A binder for this site had to lay helices across a sheet of mixed chemistry, where exposed leucines and an isoleucine sat among histidines and serines, with charged side chains around the rim. It needed to cover the greasy patches without leaving the polar groups short of partners. The target was the auto-transporter adhesin head GIN domain-containing protein from Siphonobacter, possibly just one domain of it, and the binder was a 70-residue minibinder with two helices.

Target sequence: MLLGYLLVLTMMACQPTLPTRVLEGTFVGPGSVQASQGGLTSYAEIEITLKPLTATTVEVSSPEFKSFIIQRLAHSGTTIFLSDNEQNLFHFSGEPSTRSLLVDWTTEIAGQRQTIRFGGRKKSLVFII

Starting binder: SLLELLREHDRSLERELKQIEAEFEAVADEKGGDENMDELKEIAKLYVAVDRFRERVRERIERVEAAAAQ

Co-folded model of the target and the binder:
């Protein structure tokens, strides 16, 4: 009992990072939001924030649209994430020089449909000393 | 521009497909054995998924290019 508890604590302290952790952050680029009863709003620059929830699930949020969750992400290691939903597009590329995100996603929340289109890159953190 | 971003994603997907092909070949070459078959099948499934996704991106590029040519 006590030894098993200690072993579990040691494993928890060495627990590997979720593969979706690389998605975490804010992406910036052009996009648009289409509401079902509203018009299309186009942005030269919009910010999208990704928050990993599980190994295959990410929350997508922005001030410009209602947040939604993408489930069942397919991935190759930690550098490629894409939707397996043939009707919607989500692609993250973790190449060091790009860290880019493509989103073309239609979701329905409380009977309200929205279509989000976005292409952008992860914001670079610049430390000002 | 959106077109430049879509083209960058298309190139990224092309590189990803080449990497997946290389992984498939590497696993197939590790040893001659049916023991690798399940891993090879999973790599092949990933290839098909990425390839289908790239086709959707390329279709969108074509539509944007056609609109710009008018």
């Amino acid at each position: 009992m006590l030894l098993g508890y200690l072993l579990v604590l040691t494993m928890m302290a060495c627990q590997p990072t979720l593969p979706t952790r690389v998605l975490e952050g804010t992406f910036v680029g052009p996009g648009s939001v289409q509401a079902s009863q509203g018009g299309l709003t186009s942005y030269a620059e919009i910010e999208i924030t990704l928050k990993p929830l599980t190994a295959t699930t990410v929350e997508v949020s922005s001030p410009e649209f209602k947040s939604f969750i993408i489930q069942r992400l397919a991935h190759s290691g930690t550098t490629i994430f894409l939707s397996d939903n043939e009707q919607n597009l989500f692609h993250f590329s973790g190449e060091p020089s790009t860290r880019s995100l493509l989103v073309d996603w239609t979701t329905e929340i409380a009977g309200q449909r929205q279509t989000i289109r976005f292409g952008g890159r992860k914001k670079s953190l610049v430390f000002i000393i | 521009s959106l077109l430049e971003l879509l083209r960058e994603h298309d190139r990224s997907l092309e590189r990803e497909l080449k990497q997946i092909e290389a992984e498939f070949e590497a696993v197939a070459d590790e040893k001659g054995g049916d023991e690798n078959m399940d891993e090879l099948k999973e790599i092949a499934k990933l290839y098909v998924a990425v390839d289908r996704f790239r086709e959707r991106v390329r279709e969108r590029i074509e539509r944007v290019e056609a609109a710009a040519a008018q």

Nothing was measured in a lab; both the structures and the effects on binding were computed. Each step made several swaps in the binder and was compared with the parent sequence, meaning the best design up to that point.

The first step swapped S to H at position 12, E to A at 21, F to N at 53 and R to K at 56. S12 had hydrogen-bonded to target S93, and E21 had no lasting contact. F53 had rested on target L82, L89, F90, H91 and L102, while R56 touched target L89 and the backbone of N85. The set was predicted to strengthen binding and became the parent sequence.

The binder shifted, and H12 kept the serine's hydrogen bond while also covering target T79, I80 and E95. N53 stayed against target L82 and L89 and bonded to the backbone of S83. K56 lay along target Q87, N88 and L89, bonding to the backbone of E86. Backbone groups at a sheet's edge may have suited these polar side chains, though no swap could be credited alone.

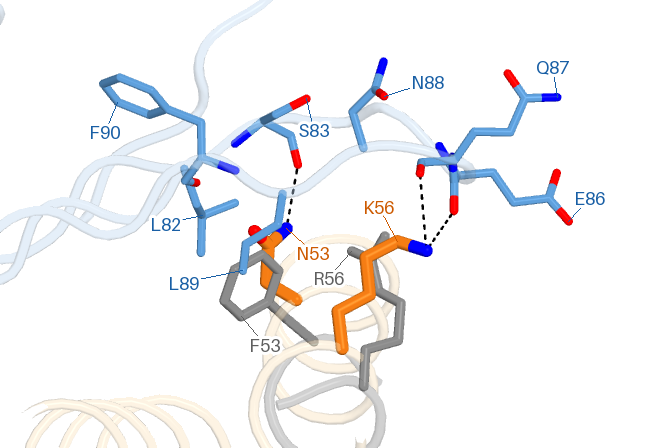
R to K at 56 and F to N at 53 are shown near target L82, S83 and E86 to F90, with old side chains gray, new ones orange and target residues blue. These views use one predicted model apiece and draw its polar contacts as dashes; some don't hold up in repeat predictions, and the text doesn't count them.

Next came L to Y at position 5 and K to R at 31. L5 had nestled against target L102, G119 and G120, whereas K31 lay in a loop away from the target. Predicted affinity fell sharply, and no reliable binding arrangement emerged. Glycines leave a shallow patch on a sheet, and tyrosine may have fitted it poorly.

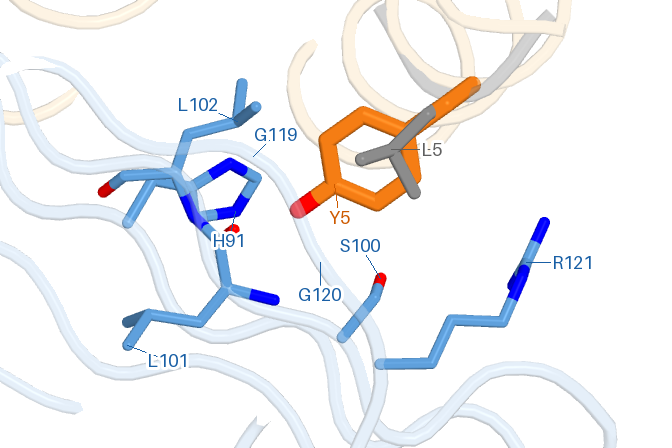
L to Y at 5 is overlaid on the earlier pose, near target L102, G119 and G120.

The third step swapped L to G at position 40, K to L at 56 and V to A at 57. L40 had no regular target partner, K56 held the target's E86 to L89 stretch, and V57 touched target L89 and L102. The combination was predicted to be strongly deleterious, leaving the binder's placement uncertain. Leucine could not supply lysine's hydrogen bond, alanine offered less nonpolar surface, and glycine may have loosened the helix.

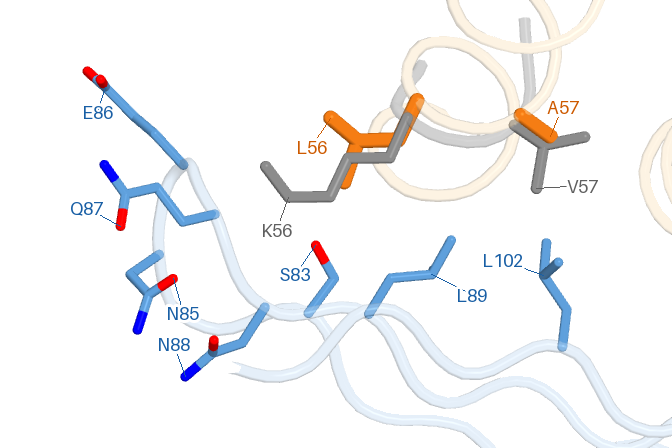
K to L at 56 and V to A at 57 are shown near target E86 to L89 and L102.

Four swaps followed: E to G at position 16, I to V at 20, V to F at 57 and R to T at 60. E16 had touched target I80 and hydrogen-bonded to S76, and I20 was free of the target. V57 sat on the target's L89 and L102, while R60 grazed its L89, V103, D104 and F118. Together they were predicted to weaken binding greatly, and the complex could not be modelled with confidence. Crowding by phenylalanine or a helix softened by glycine were plausible causes.

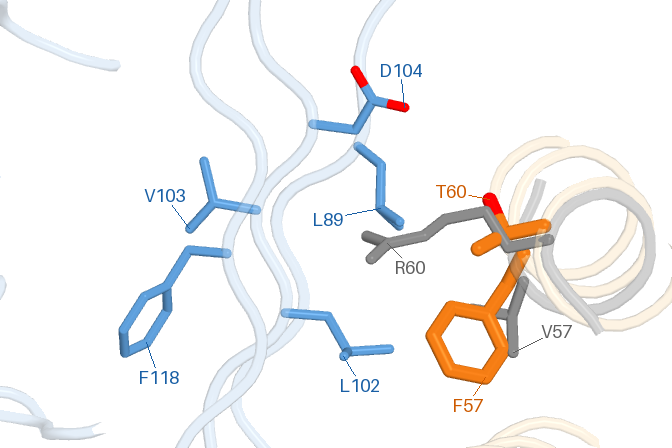
R to T at 60 and V to F at 57 are overlaid on the earlier pose, near target L89, L102 and D104.

The fifth step made E to W at position 39, L to F at 40 and K to I at 56. Only K56 had engaged the target, along E86 to L89. Predicted affinity dropped steeply, again without a dependable pose. Isoleucine, like leucine, could not bond to the target backbone, although the new aromatics might also have disturbed the binder's fold.

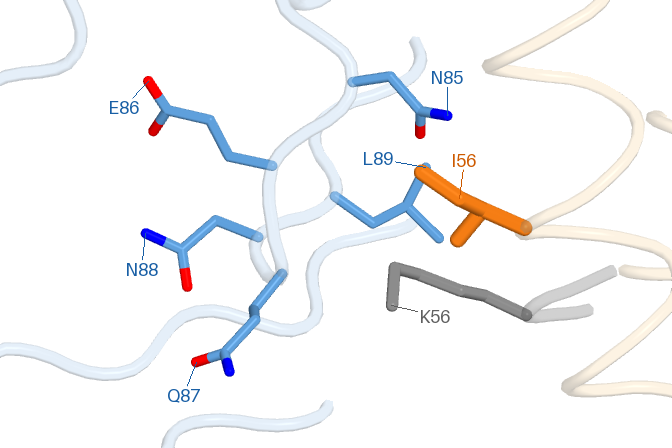
K to I at 56 is shown beside target N85 to L89.

The sixth step paired A to I at position 49 with R to Q at 52. A49 had brushed target L82, S83 and D84, and R52 had formed a salt bridge with target D84 and touched E86. The pair was predicted to be beneficial and was carried forward. Yet I49 only skimmed target S83, and Q52 had no steady partner. Binder R60 gained a salt bridge to target D104, but the contacts did not clearly explain the improvement.

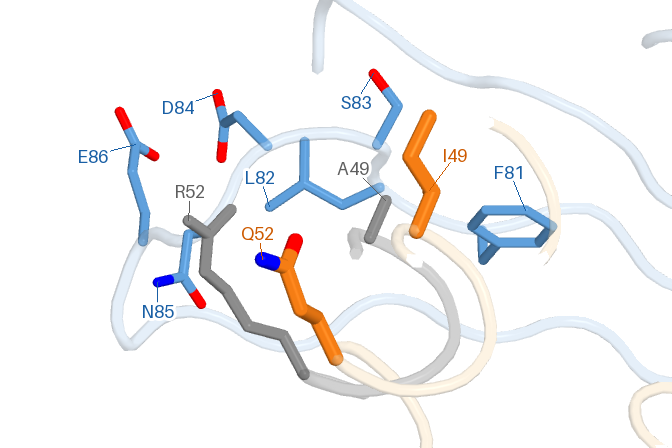
A to I at 49 and R to Q at 52 are shown beside target F81 to E86.

Then came L to M at position 2, V to R at 48 and R to E at 63. L2 had scarcely reached target G119, and V48 had no stable contact. R63 had paired with target D104 but lay near the similarly charged target R117. Predicted affinity rose, and all three swaps entered the parent sequence.

M2 settled on target P30 and G119, R48 formed a salt bridge with target D84, and E63 formed one with target R117, although binder R60 lost its bridge to D104. Better charge matching and methionine's longer reach probably helped, in unknown shares.

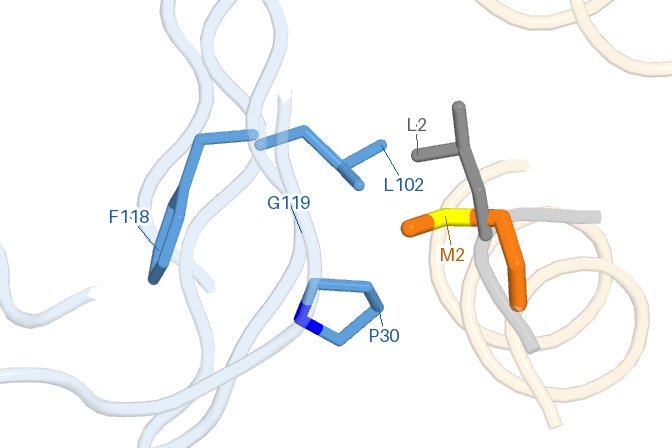
L to M at 2 is shown near target P30, L102, F118 and G119.

The eighth step swapped L to F at position 5, L to R at 46 and V to Q at 57. L5 had covered the target's glycine patch, L46 had lightly touched target A74 to S76, and V57 had met target L89 and L102. This was predicted to weaken binding severely, and no trustworthy pose resulted. A rigid ring at 5 or a polar amide at 57 could each have spoiled a snug nonpolar contact.

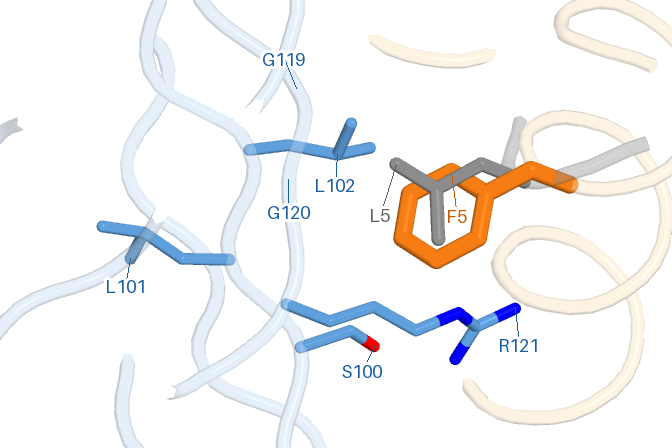
L to F at 5 is overlaid on the earlier pose, near target S100 to L102 and G119 to R121.

The ninth step combined K to T at position 56 with V to E at 57, where the old residues had together covered target Q87 to L89 and L102. Predicted affinity fell a long way. T56 hardly reached target N88, while E57 kept target L89 and hydrogen-bonded to H91 but left L102. The new bond apparently could not repay a shortened side chain at 56 and a charge beside the target's leucines.

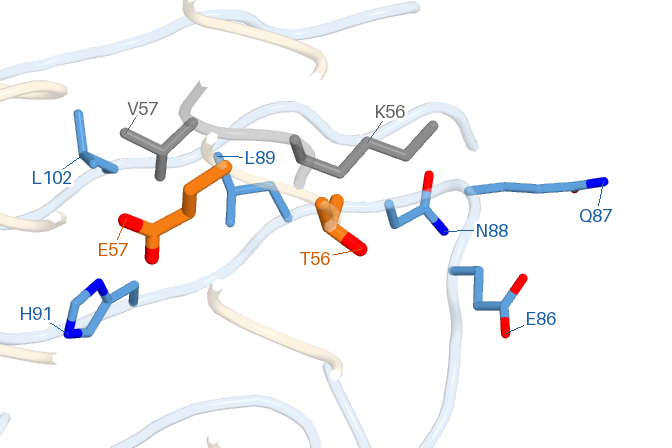
K to T at 56 and V to E at 57 are shown near target E86 to L89, H91 and L102.

The next swaps were L to K at position 6, Q to E at 52, N to E at 53 and R to K at 60. L6 had rested on target L102, Q52 had grazed target D84 to E86, and R60 had been close to target R117. N53 had touched target L82 and L89 and bonded to the backbone of S83 and F90. The set was predicted to be highly deleterious, with no well-defined complex. It probably hurt to bring two acids near the target's acidic loop and to put a charge against its L102.

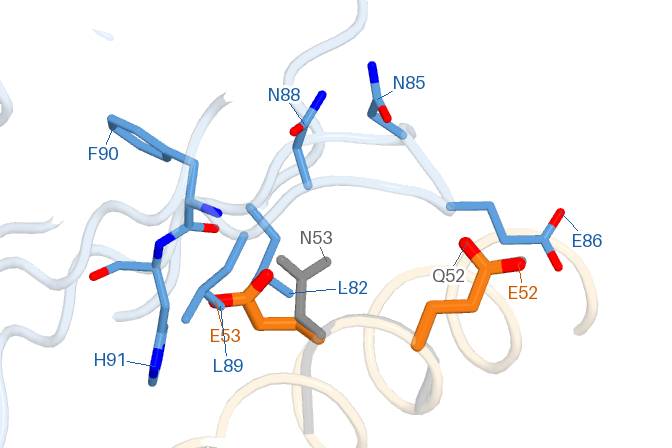
N to E at 53 and Q to E at 52 are overlaid on the earlier pose, near target L82, E86, L89 and F90.

The eleventh step made E to K at position 8, H to Y at 9, H to R at 12 and R to W at 60. E8 had paired with target R121, and R60 had neighboured target R117. H9 had bonded to target H91 and S100 while covering L101 and L102, and H12 had spanned target T79, I80, S93 and E95. The swaps were predicted to be neutral overall and were not kept.

K8 now faced a like charge in target R121, but Y9 preserved the histidine's packing and R12 formed a salt bridge with target E95. W60 spread over target L89, L102, V103 and R117. Gains and losses may have cancelled.

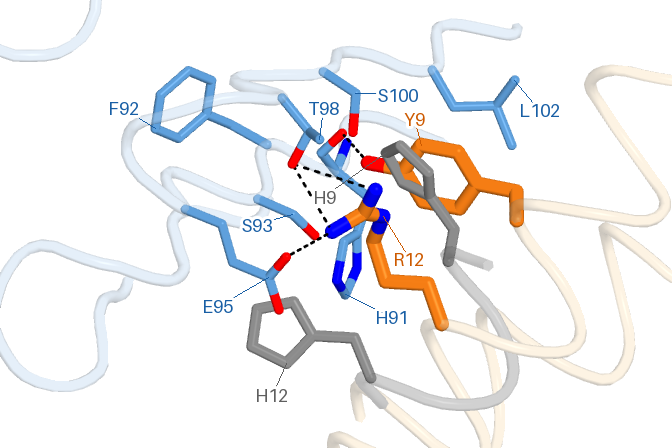
H to Y at 9 and H to R at 12 are shown near target H91, S93, E95, S100 and L102.

The twelfth step swapped L to Y at both positions 5 and 13. L5 had lain on target L102, G119 and G120, and L13 on target L82 and H91. The pair was predicted to weaken binding. The pose shifted, with Y5 leaving target L102 for P30 and R121 while staying over the glycines, and Y13 keeping only target H91. Losing both leucine-to-leucine contacts was a likely cost.

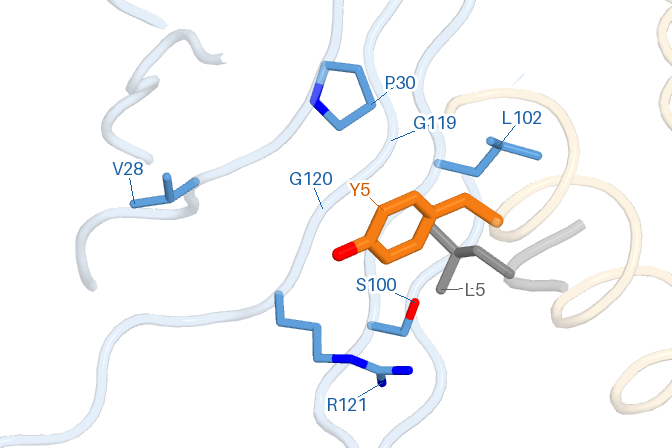
L to Y at 5 is shown near target P30, L102 and G119 to R121.

Next were Q to R at position 19, which had no persistent contact, and V to A at 50, which had leaned on target L82. Predicted affinity rose, making this the parent sequence. R19 hydrogen-bonded to target S76 as binder E16 let go of it, and A50 only brushed target L82. Binder H12 gained packing and a hydrogen bond with target H91, so the smaller alanine may have let the helices settle differently.

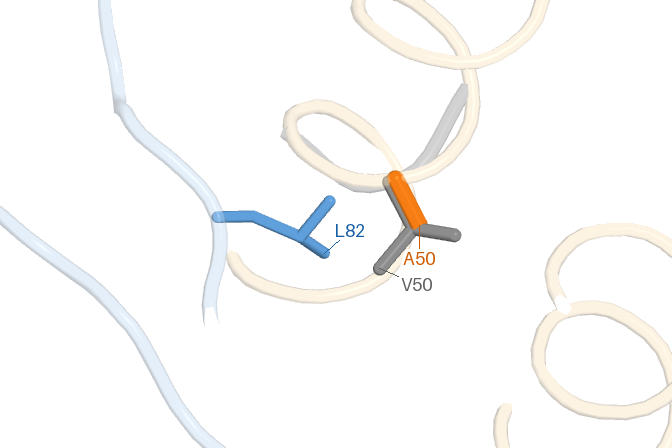
V to A at 50 is shown beside target L82.

The fourteenth step swapped D to R at position 29 and A to L at 68, neither of which had a steady hold on the target. The result was predicted to be deleterious. The new side chains also stayed clear of the target, so direct contacts offered no explanation.

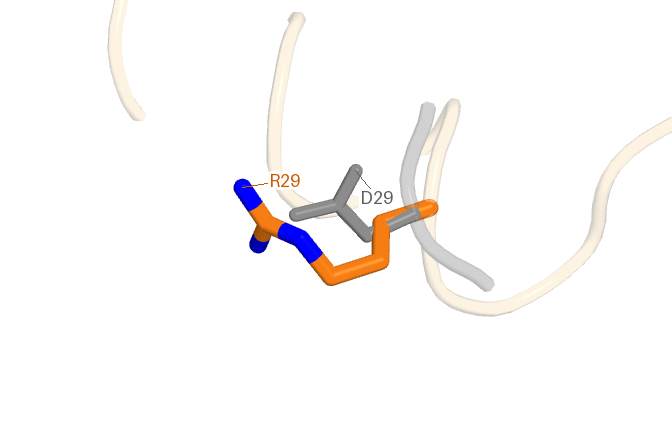
D to R at 29 is shown, with no target residue near enough to draw.

The fifteenth step joined L to V at position 5, on the target's L102 and glycine patch, with D to P at 38, away from the interface. Predicted affinity fell markedly. V5 kept target L102 and G119 but lost G120, and P38 made no lasting contact. Farther along the first helix, H12 lost target I80 and its bond to H91, and L13 lost target L82. The shorter valine may have changed how that helix was seated.

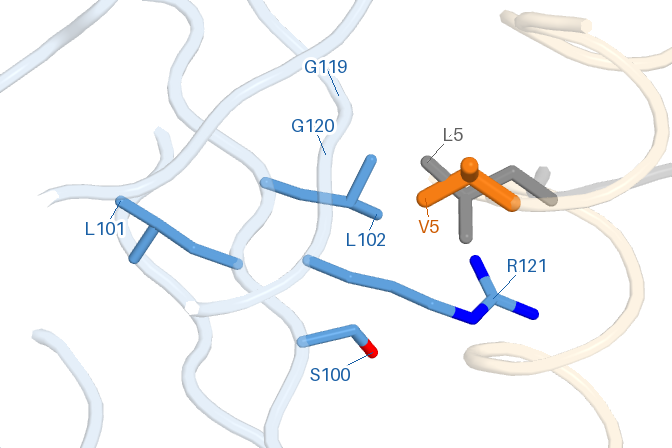
L to V at 5 is shown near target L102, G119 and G120.

The sixteenth step combined D to P at position 38 with A to L at 68, both without regular target partners. Predicted affinity was essentially unchanged, and the parent sequence stood. Neither new residue engaged the target. Their apparent tolerance pointed to valine at 5 and arginine at 29 as the likelier causes of the preceding two losses.

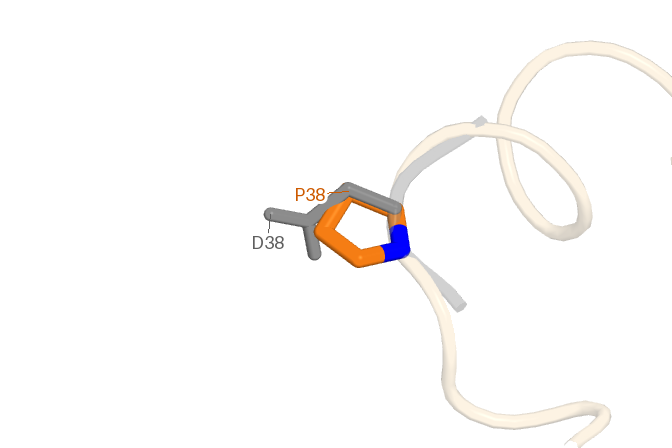
D to P at 38 is shown, with no target residue within drawing range.

The seventeenth step made L to V at position 5, K to E at 45 and E to A at 62. L5 had covered target L102, G119 and G120, K45 had just reached target D84, and E62 had no steady partner. These swaps were predicted to weaken binding greatly. E45 and A62 stood clear of the target, V5 again lost target G120, and H12 and L13 shed the same contacts as before. The repetition strengthened the case against valine.

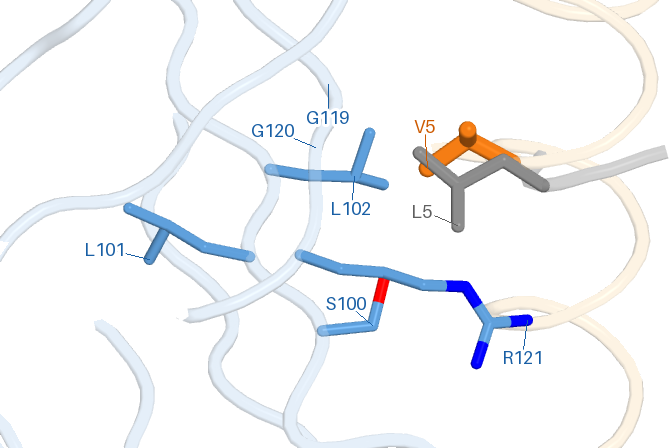
L to V at 5 is shown with target S100 to L102 and G119 to R121.

The best design came from the thirteenth step and carried the swaps of the first, sixth and seventh as well. Its interface was confidently modelled, and its predicted binding was far stronger than that of the starting binder.

Final binder: SMLELLREHDRHLERELKRIAAEFEAVADEKGGDENMDELKEIAKLYRIADQNREKVRERIEEVEAAAAQ

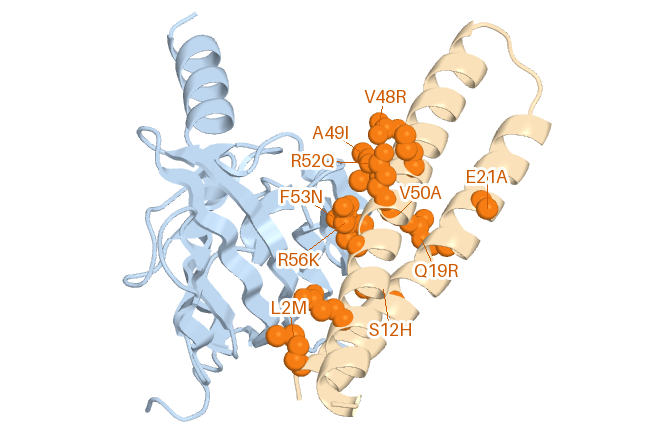
The whole final complex is shown with the target pale blue, the binder pale orange and side chains that differ from the start as orange spheres.

For this target, the predictions favored a nonpolar core with medium-sized side chains: binder L5 over target L102, G119 and G120, L6 on target L102, L13 on target L82 and H91, and V57 on target L89 and L102. Binder M2 extended it to target P30, and I49 to target A74 and L82. They also favored residues able to pack and hydrogen-bond at once, with binder H9 and H12 around target H91, and N53 and K56 reaching the target backbone. At the rim, the favored design paired binder E8, R15, R48, R60 and E63 with target R121, E95, D84, D104 and R117, respectively, and bonded R19 to target S76.

The predictions disfavored designs with aromatics or valine at binder position 5, short or nonpolar replacements for K56, any tested replacement for V57, or added acids facing the target's D84 to E86 loop. Because the swaps always came in groups, these preferences were inferences, best supported for leucine at position 5.